# Reshaping a nanobody against a Streptomyces lipocalin-like protein

The surface covered by the nanobody was a patch of β-strands and adjoining loops on a lipocalin-like domain-containing protein from Streptomyces. Valine, threonine and glycine made up much of the strand surface, while the loops carried a mix of nonpolar, polar and charged residues.

Target sequence, possibly one domain of the protein: MPLPRSRSDRDAPSPLPAAAGVWRALVRRPRETSTATFVLGPRGTAVLLSGTAGHGSWSTTDTGVFSYRITEPLIGADGRCTGWVDVDQTGVLRGAVFTSRGVSRVHDARGVLRSRVPVAVLARRWE

Starting nanobody: DVQLVESGGGLVQPGGSLRLSCAASESIANFIVMAWYRQGPGEQRELVAVITSDGSTGYADSVKGRFTISRDNAKNMVYLLMSNLRPEDTAVYYCNRNLRGPWGQGTQVTVSS

A model of the two together, with the target as the first chain:
Amino acid sequence: MPLPRSRSDRDAPSPLPAAAGVWRALVRRPRETSTATFVLGPRGTAVLLSGTAGHGSWSTTDTGVFSYRITEPLIGADGRCTGWVDVDQTGVLRGAVFTSRGVSRVHDARGVLRSRVPVAVLARRWE
Amino acid sequence: DVQLVESGGGLVQPGGSLRLSCAASESIANFIVMAWYRQGPGEQRELVAVITSDGSTGYADSVKGRFTISRDNAKNMVYLLMSNLRPEDTAVYYCNRNLRGPWGQGTQVTVSS
């Protein structure tokens, strides 16, 4: 894959992604804290592993600042998709740790927005 | 769906090495993540190593510096090179693409003098 893709944001020269790697995280929501694994690829893929697998993208927005957007399917007890969550986070990288904050938007299977959940993440590089 | 078949396990002395293989029934080029897990006797399955499609890797603290995960997209293979093996590495080892089931049969690694 050569350099930047053809979309206009990707045509601009970008700094190399500093947050690339595998991260073990605590994910804090208003009613629960859970653990997850974030995989941030050097070409901007993002994977969130927390029981289900979410997929999306990430990018550096400033020195030590990055954002990620991930879509997680919601899977019911019968294995069927009952909706999805759009995860939007802005993170700050400091050495082997990042923190991020954002809002997750929960949609039902028809795509109707049902709730907005504030989410904070504390992650350590999982070597 | 995709089938993953583990192989390469065996009986080895402490300090020894093994290379585990994970053969996929279809192209792994589209798998964003592949991972190795292990399950020791009476224990829950634990994540050992992970590799992304763009080559980033991660390891559990207990195996860092001793194990290496790799992938060969042309051969549809994922590998786990284990070195300096210890008795506590004794387990059935599994590979998986989504860090959850369904699980294959696994491959037994036994480290014993």

All structures were computed, and the effects on binding were predicted from those modelled interfaces rather than measured. Each mutant was made from and compared with the best design so far, called the reference. Residues are numbered sequentially along each chain, without an antibody numbering scheme.

## L99E

With the CDR3 swap L99E, predicted affinity rose sharply, and the mutant became the reference. The starting nanobody could not be placed reliably on the target. Glu99 now lay against the target's Leu49 and Gly51 and formed a backbone-to-backbone hydrogen bond with Gly51. That bond needs no particular side chain, so it alone did not explain glutamate's advantage.

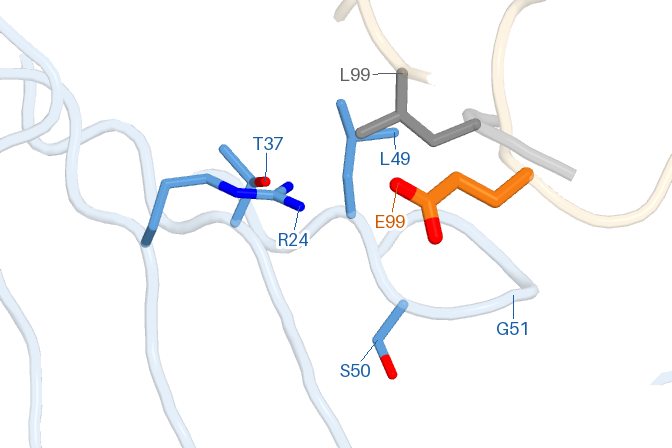
L99E near target Arg24, Thr37 and Leu49 to Gly51, with the old binder laid onto the new pose (old side chain gray, new one orange, target residues blue). Each close-up shows one of several predicted models, with close polar atoms joined by dashes; the discussion ignores those that don't recur across predictions.

## Y59I

Y59I in CDR2 left predicted affinity about the same and was not kept. Tyrosine and isoleucine both only grazed the target's Trp126, suggesting that the tyrosine ring contributed little. A new contact between binder Asp61 and target Glu127 brought no evident benefit.

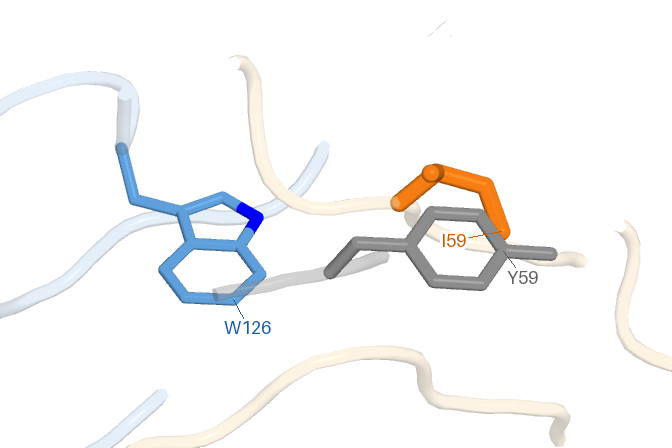
Y59I beside target Trp126.

## R97Y

The CDR3 mutant R97Y was far less likely to bind, by the model, and was dropped. Arg97 had only brushed the target's Leu49 and Ala53, yet with tyrosine no dependable complex emerged. Such faint contacts did not explain the loss; the rigid ring may have disturbed CDR3 itself.

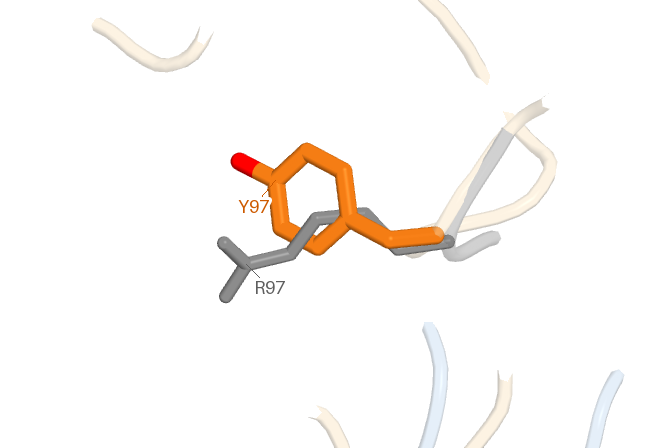
R97Y laid onto the reference pose, with no target residue close enough to draw.

## G58S and N98L

Together, G58S in CDR2 and N98L in CDR3 were expected to hurt greatly, so the reference stood. Binder Gly58 had lightly touched target Val22 and Trp126, while binder Asn98 had rested on target Thr52. The mutant had no well-defined position on the target. Glycine and asparagine both tolerate unusual backbone angles, so either swap might have altered a loop.

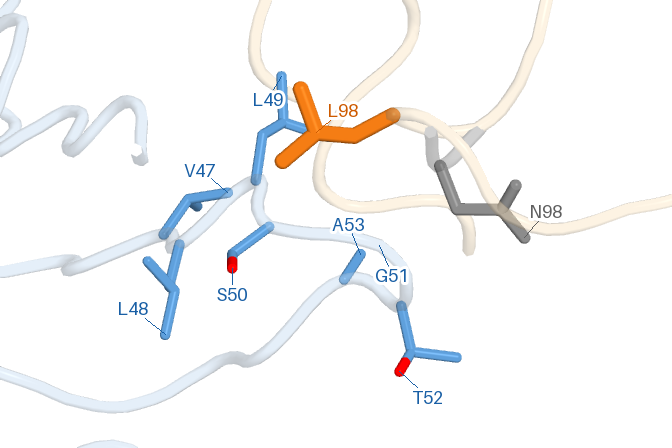
N98L laid onto the reference pose, near target Val47 to Ala53.

## R100S

Swapping in serine with R100S made predicted affinity fall steeply, and arginine stayed. In CDR3, Arg100 had leaned on the target's Gly51 and shared a backbone hydrogen bond with it. The mutant could not be placed with confidence. Serine offers the same backbone groups, so the cause was unclear from the contacts.

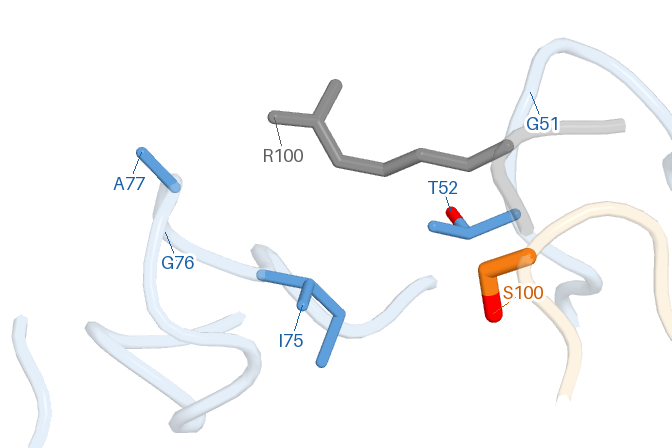
R100S with target Gly51, Thr52 and Ile75 to Ala77.

## I32G and Y59W

The mutant carrying I32G and Y59W was expected to be a much weaker binder and was set aside. In CDR1, Ile32 had packed against the target's Val47 and His55, which glycine scarcely reached. Binder Trp59 gained a hydrogen bond from its backbone to target Trp126 and a contact with Glu127. Lost nonpolar packing at position 32 was a plausible cause, though neither swap was tested alone.

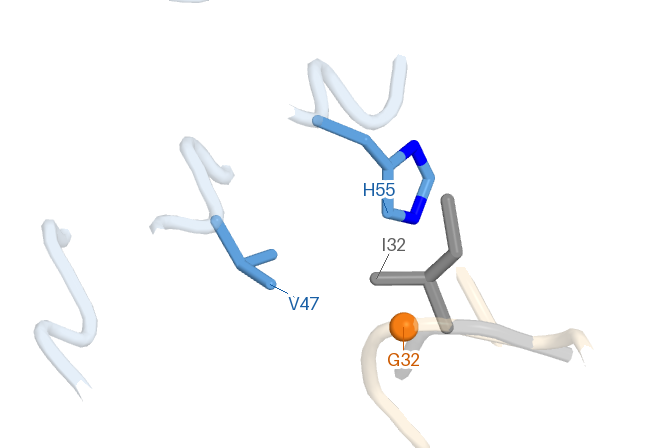
I32G beside target Val47 and His55.

## I32P and T52I

With I32P and T52I, the nanobody was predicted to bind far better, and both swaps joined Glu99 in the reference. Pro32 preserved the contacts with target Val47 and His55. In CDR2, Ile52 kept threonine's contacts with target Val39 and Val47 and also reached Thr45. Elsewhere, binder Glu99 gained contact with target Ser50, while binder Leu47 left target Thr37 and binder Lys64 lost its packing and hydrogen bond with target Glu127.

Isoleucine may have suited the valine-rich strands better than a hydroxyl-bearing side chain, and proline may have stiffened CDR1. The credit belonged to the pair.

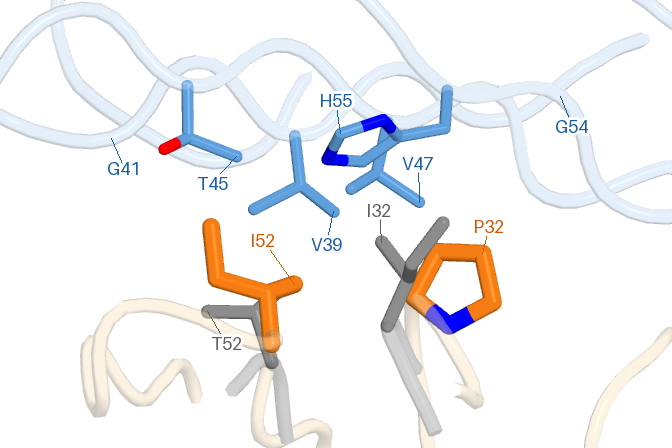
T52I and I32P among target Val39, Thr45, Val47 and His55.

## R97M

R97M was expected neither to help nor to hurt, and the reference was unchanged. Like arginine, methionine only skimmed the target's Leu49 and Ala53, so the positive charge appeared dispensable.

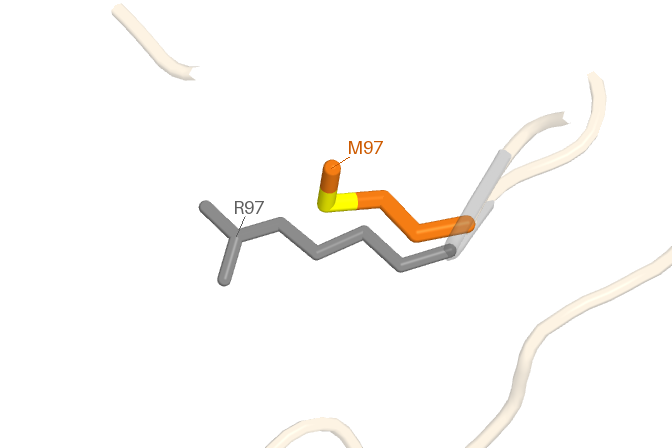
R97M, with no target residue near enough to show.

## R97K

Predicted affinity held roughly level with R97K, which was not adopted. Lysine kept only a faint contact with target Ala53. Alongside the methionine and tyrosine mutants, this suggested that binder position 97 accepted long, flexible side chains more readily than an aromatic ring.

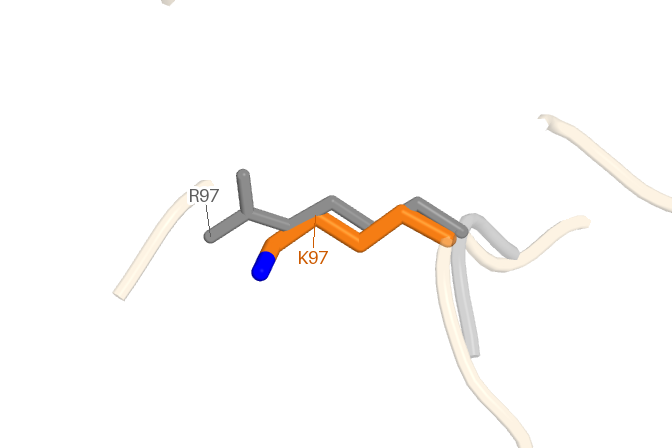
R97K, with no target residue within drawing range.

## D54Q and N98I

Combining D54Q in CDR2 with N98I made binding far less likely, by the model, and both were discarded. Binder Asp54 had touched target Thr45 and hydrogen-bonded through its backbone to Arg43, while binder Asn98 had met target Thr52. No trustworthy arrangement was found for the mutant. A nonpolar replacement for Asn98 had again accompanied a large loss, but again a second swap could have been responsible.

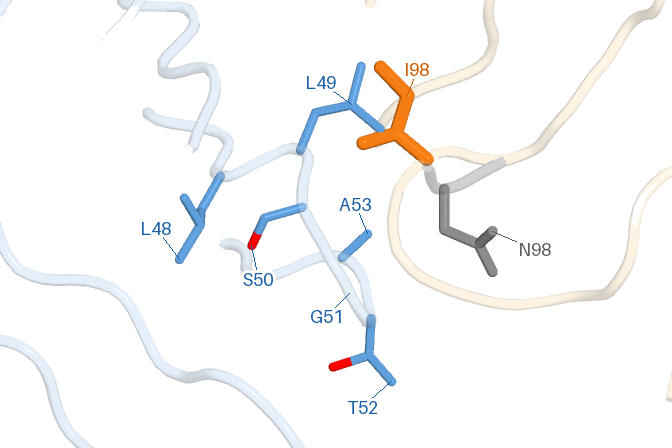
N98I laid onto the reference pose, near target Leu48 to Ala53.

## G58F

The G58F mutant was expected to be a stronger binder and became the reference. Where glycine had hardly met the target's Val22 and Trp126, phenylalanine lay across Gly21, Val22 and Val39. A glycine in a strand leaves room above it, and the ring probably filled that space beside the valines.

Binder Ser56 also gained contact with target Pro42, and binder Asn98 and Glu99 formed hydrogen bonds to the backbones of target Gly51 and Leu49, respectively. Binder Asp54 loosened from target Thr45.

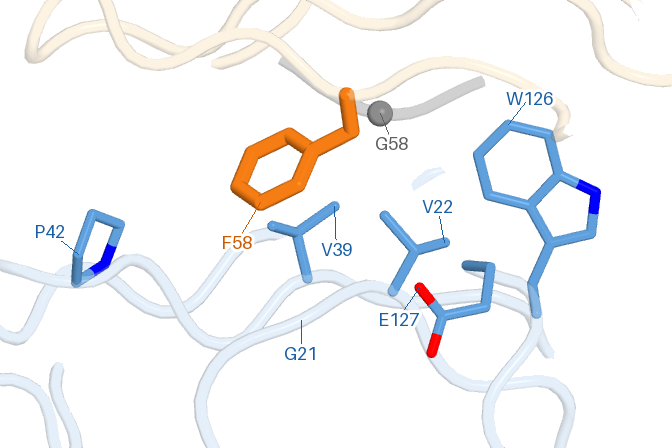
G58F with target Gly21, Val22, Val39 and Trp126.

## I52M and D54N

Predicted affinity fell with I52M and D54N, and neither was carried forward. Met52 added target Gly41 to isoleucine's contacts with Val39 and Thr45. Asp54 had brushed target Pro42, Arg43 and Thr45, whereas Asn54 brushed only Arg43.

Other binder residues gained contacts with target Glu127 and Leu49, but binder Phe58 came off target Val39 and binder Leu47 off target Leu49. That lost nonpolar packing may have outweighed the gains.

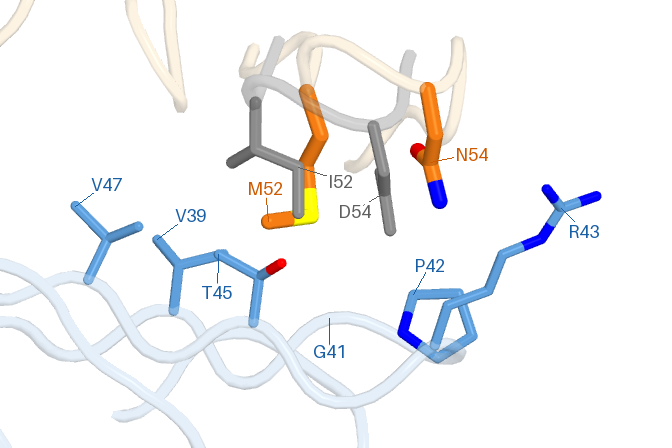
I52M and D54N near target Val39, Gly41, Arg43 and Thr45.

## P32R and V33F

The CDR1 mutant with P32R and V33F was predicted to bind about as well as the reference, which remained in place. Arg32 lost proline's contact with target Val47 but stayed against His55 and hydrogen-bonded to it. Phe33 covered target Val47 and Leu49, as valine had. Binder Leu47 parted from target Leu49, and binder Glu99 lost its hydrogen bond to target Ser50, so gains and losses may have cancelled.

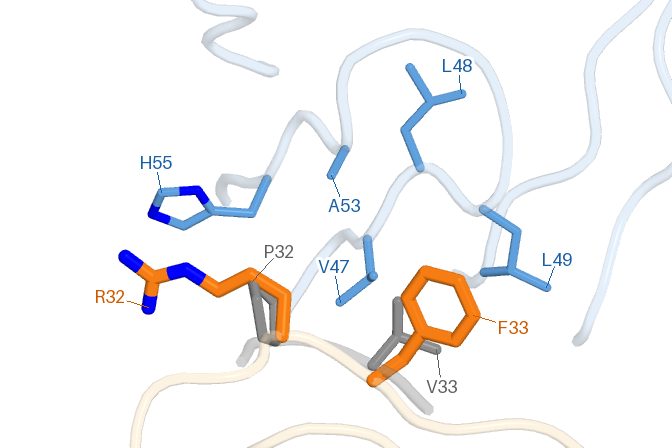
P32R and V33F beside target Val47, Leu49 and His55.

## Y59L

Y59L made no appreciable difference to predicted affinity, and tyrosine was retained. Both side chains sat at the fringe of target Trp126 and Glu127. The hydrogen bond from binder Glu99 to target Ser50 again disappeared without obvious cost.

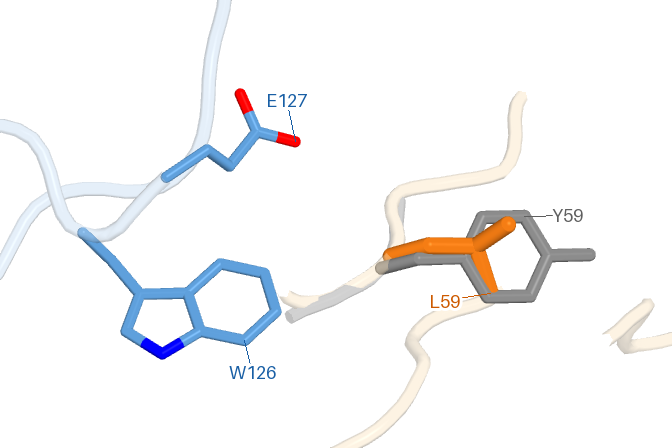
Y59L near target Trp126 and Glu127.

## R100A

By the model, the R100A mutant was about as likely to bind as the reference and did not replace it. Arg100 by now touched target Ser50 and hydrogen-bonded to the backbone of Thr35. Alanine made no lasting contact, and binder Leu47 lost target Leu49. The contrast with R100S suggested that arginine mattered less once the interface had other support, although serine and alanine were never compared in the same reference.

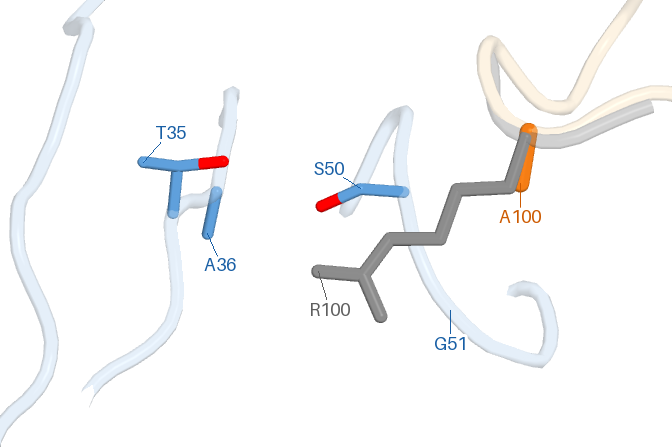
R100A with target Thr35, Ala36, Ser50 and Gly51.

## D54Y and R100Q

Pairing D54Y with R100Q was expected to hurt, and the mutant was dropped. Tyr54 turned aspartate's glancing contacts with target Pro42, Arg43 and Thr45 into close packing and hydrogen-bonded to the Arg43 backbone. Gln100 traded target Thr35 and Ser50 for Gly51.

Binder Asn98 gained target Leu49 but lost its hydrogen bond to Gly51, and binder Phe58 and Leu47 lost target Val39 and Leu49, respectively. A closer fit at one edge seemed to come at the expense of the rest.

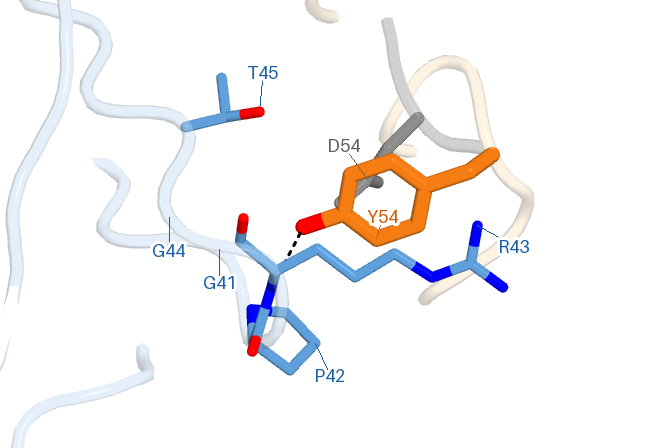
D54Y beside target Gly41 to Thr45.

## E99L

With E99L, which restored the starting residue, the nanobody was predicted to bind far worse, so glutamate stayed. In the reference, Glu99 formed a salt bridge with target Arg24 and hydrogen bonds with Thr37, Ser50 and the Leu49 backbone. Leucine merely rested on target Thr37 and Leu49.

Binder Pro32, Leu47 and Asn98 also lost contacts, and new hydrogen bonds from binder Ser53 and Asp54 to target His55 and Thr45 did not compensate. This polar site apparently favored a carboxylate, which can both pair with arginine and accept hydrogen bonds.

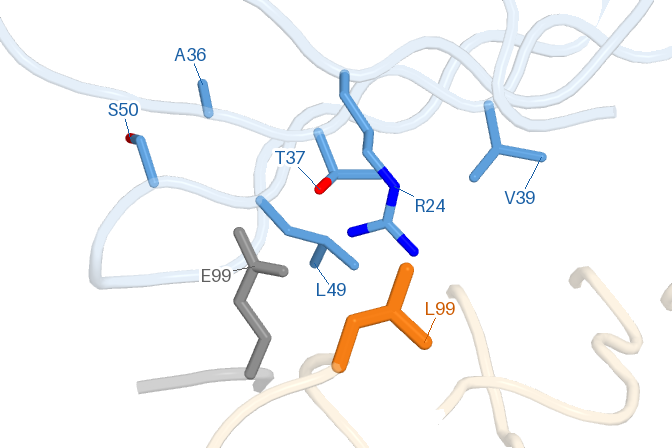
E99L among target Arg24, Thr37, Leu49 and Ser50.

## I32P, T52I, G58F and L99E together

The best design carried these four swaps and was predicted to bind far better than the start, in a confidently modelled complex.

Final nanobody: DVQLVESGGGLVQPGGSLRLSCAASESIANFPVMAWYRQGPGEQRELVAVIISDGSTFYADSVKGRFTISRDNAKNMVYLLMSNLRPEDTAVYYCNRNERGPWGQGTQVTVSS

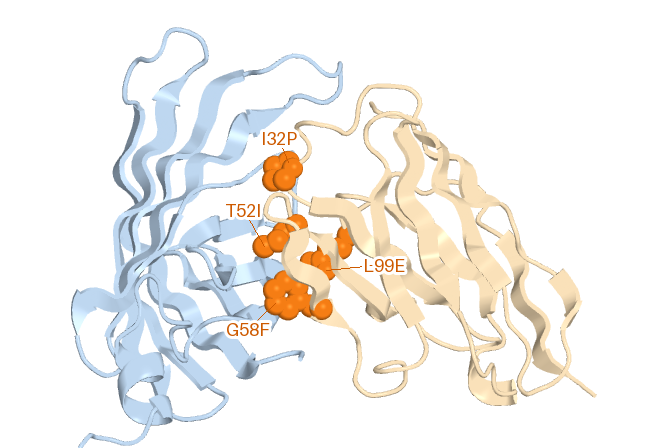
The final complex, with the target pale blue, the binder pale orange and the side chains from I32P, T52I, G58F and L99E as orange spheres.

## What this target wanted from a binder

Most clearly, the predictions favored glutamate at binder position 99, facing target Arg24, Thr37 and Ser50. They also favored nonpolar cover for the strands: a phenylalanine ring at binder position 58 over target Gly21, Val22 and Val39, and the jointly tested Ile52 and Pro32 against target Val39, Thr45, Val47 and His55. Binder Val33 and Leu47 extended that cover to target Leu49, while binder Asn98 hydrogen-bonded to target Gly51 and binder Lys64 paired with target Glu127.

Binder position 59 tolerated aliphatic side chains, 97 tolerated long flexible ones, and 100 tolerated alanine in the final reference. The predictions argued against leucine at 99, tyrosine at 97 and, in an early reference, serine at 100. Paired swaps warned less firmly against glycine at 32, nonpolar residues at 98, and new edge contacts gained at the cost of the binder's packing through Phe58 and Leu47.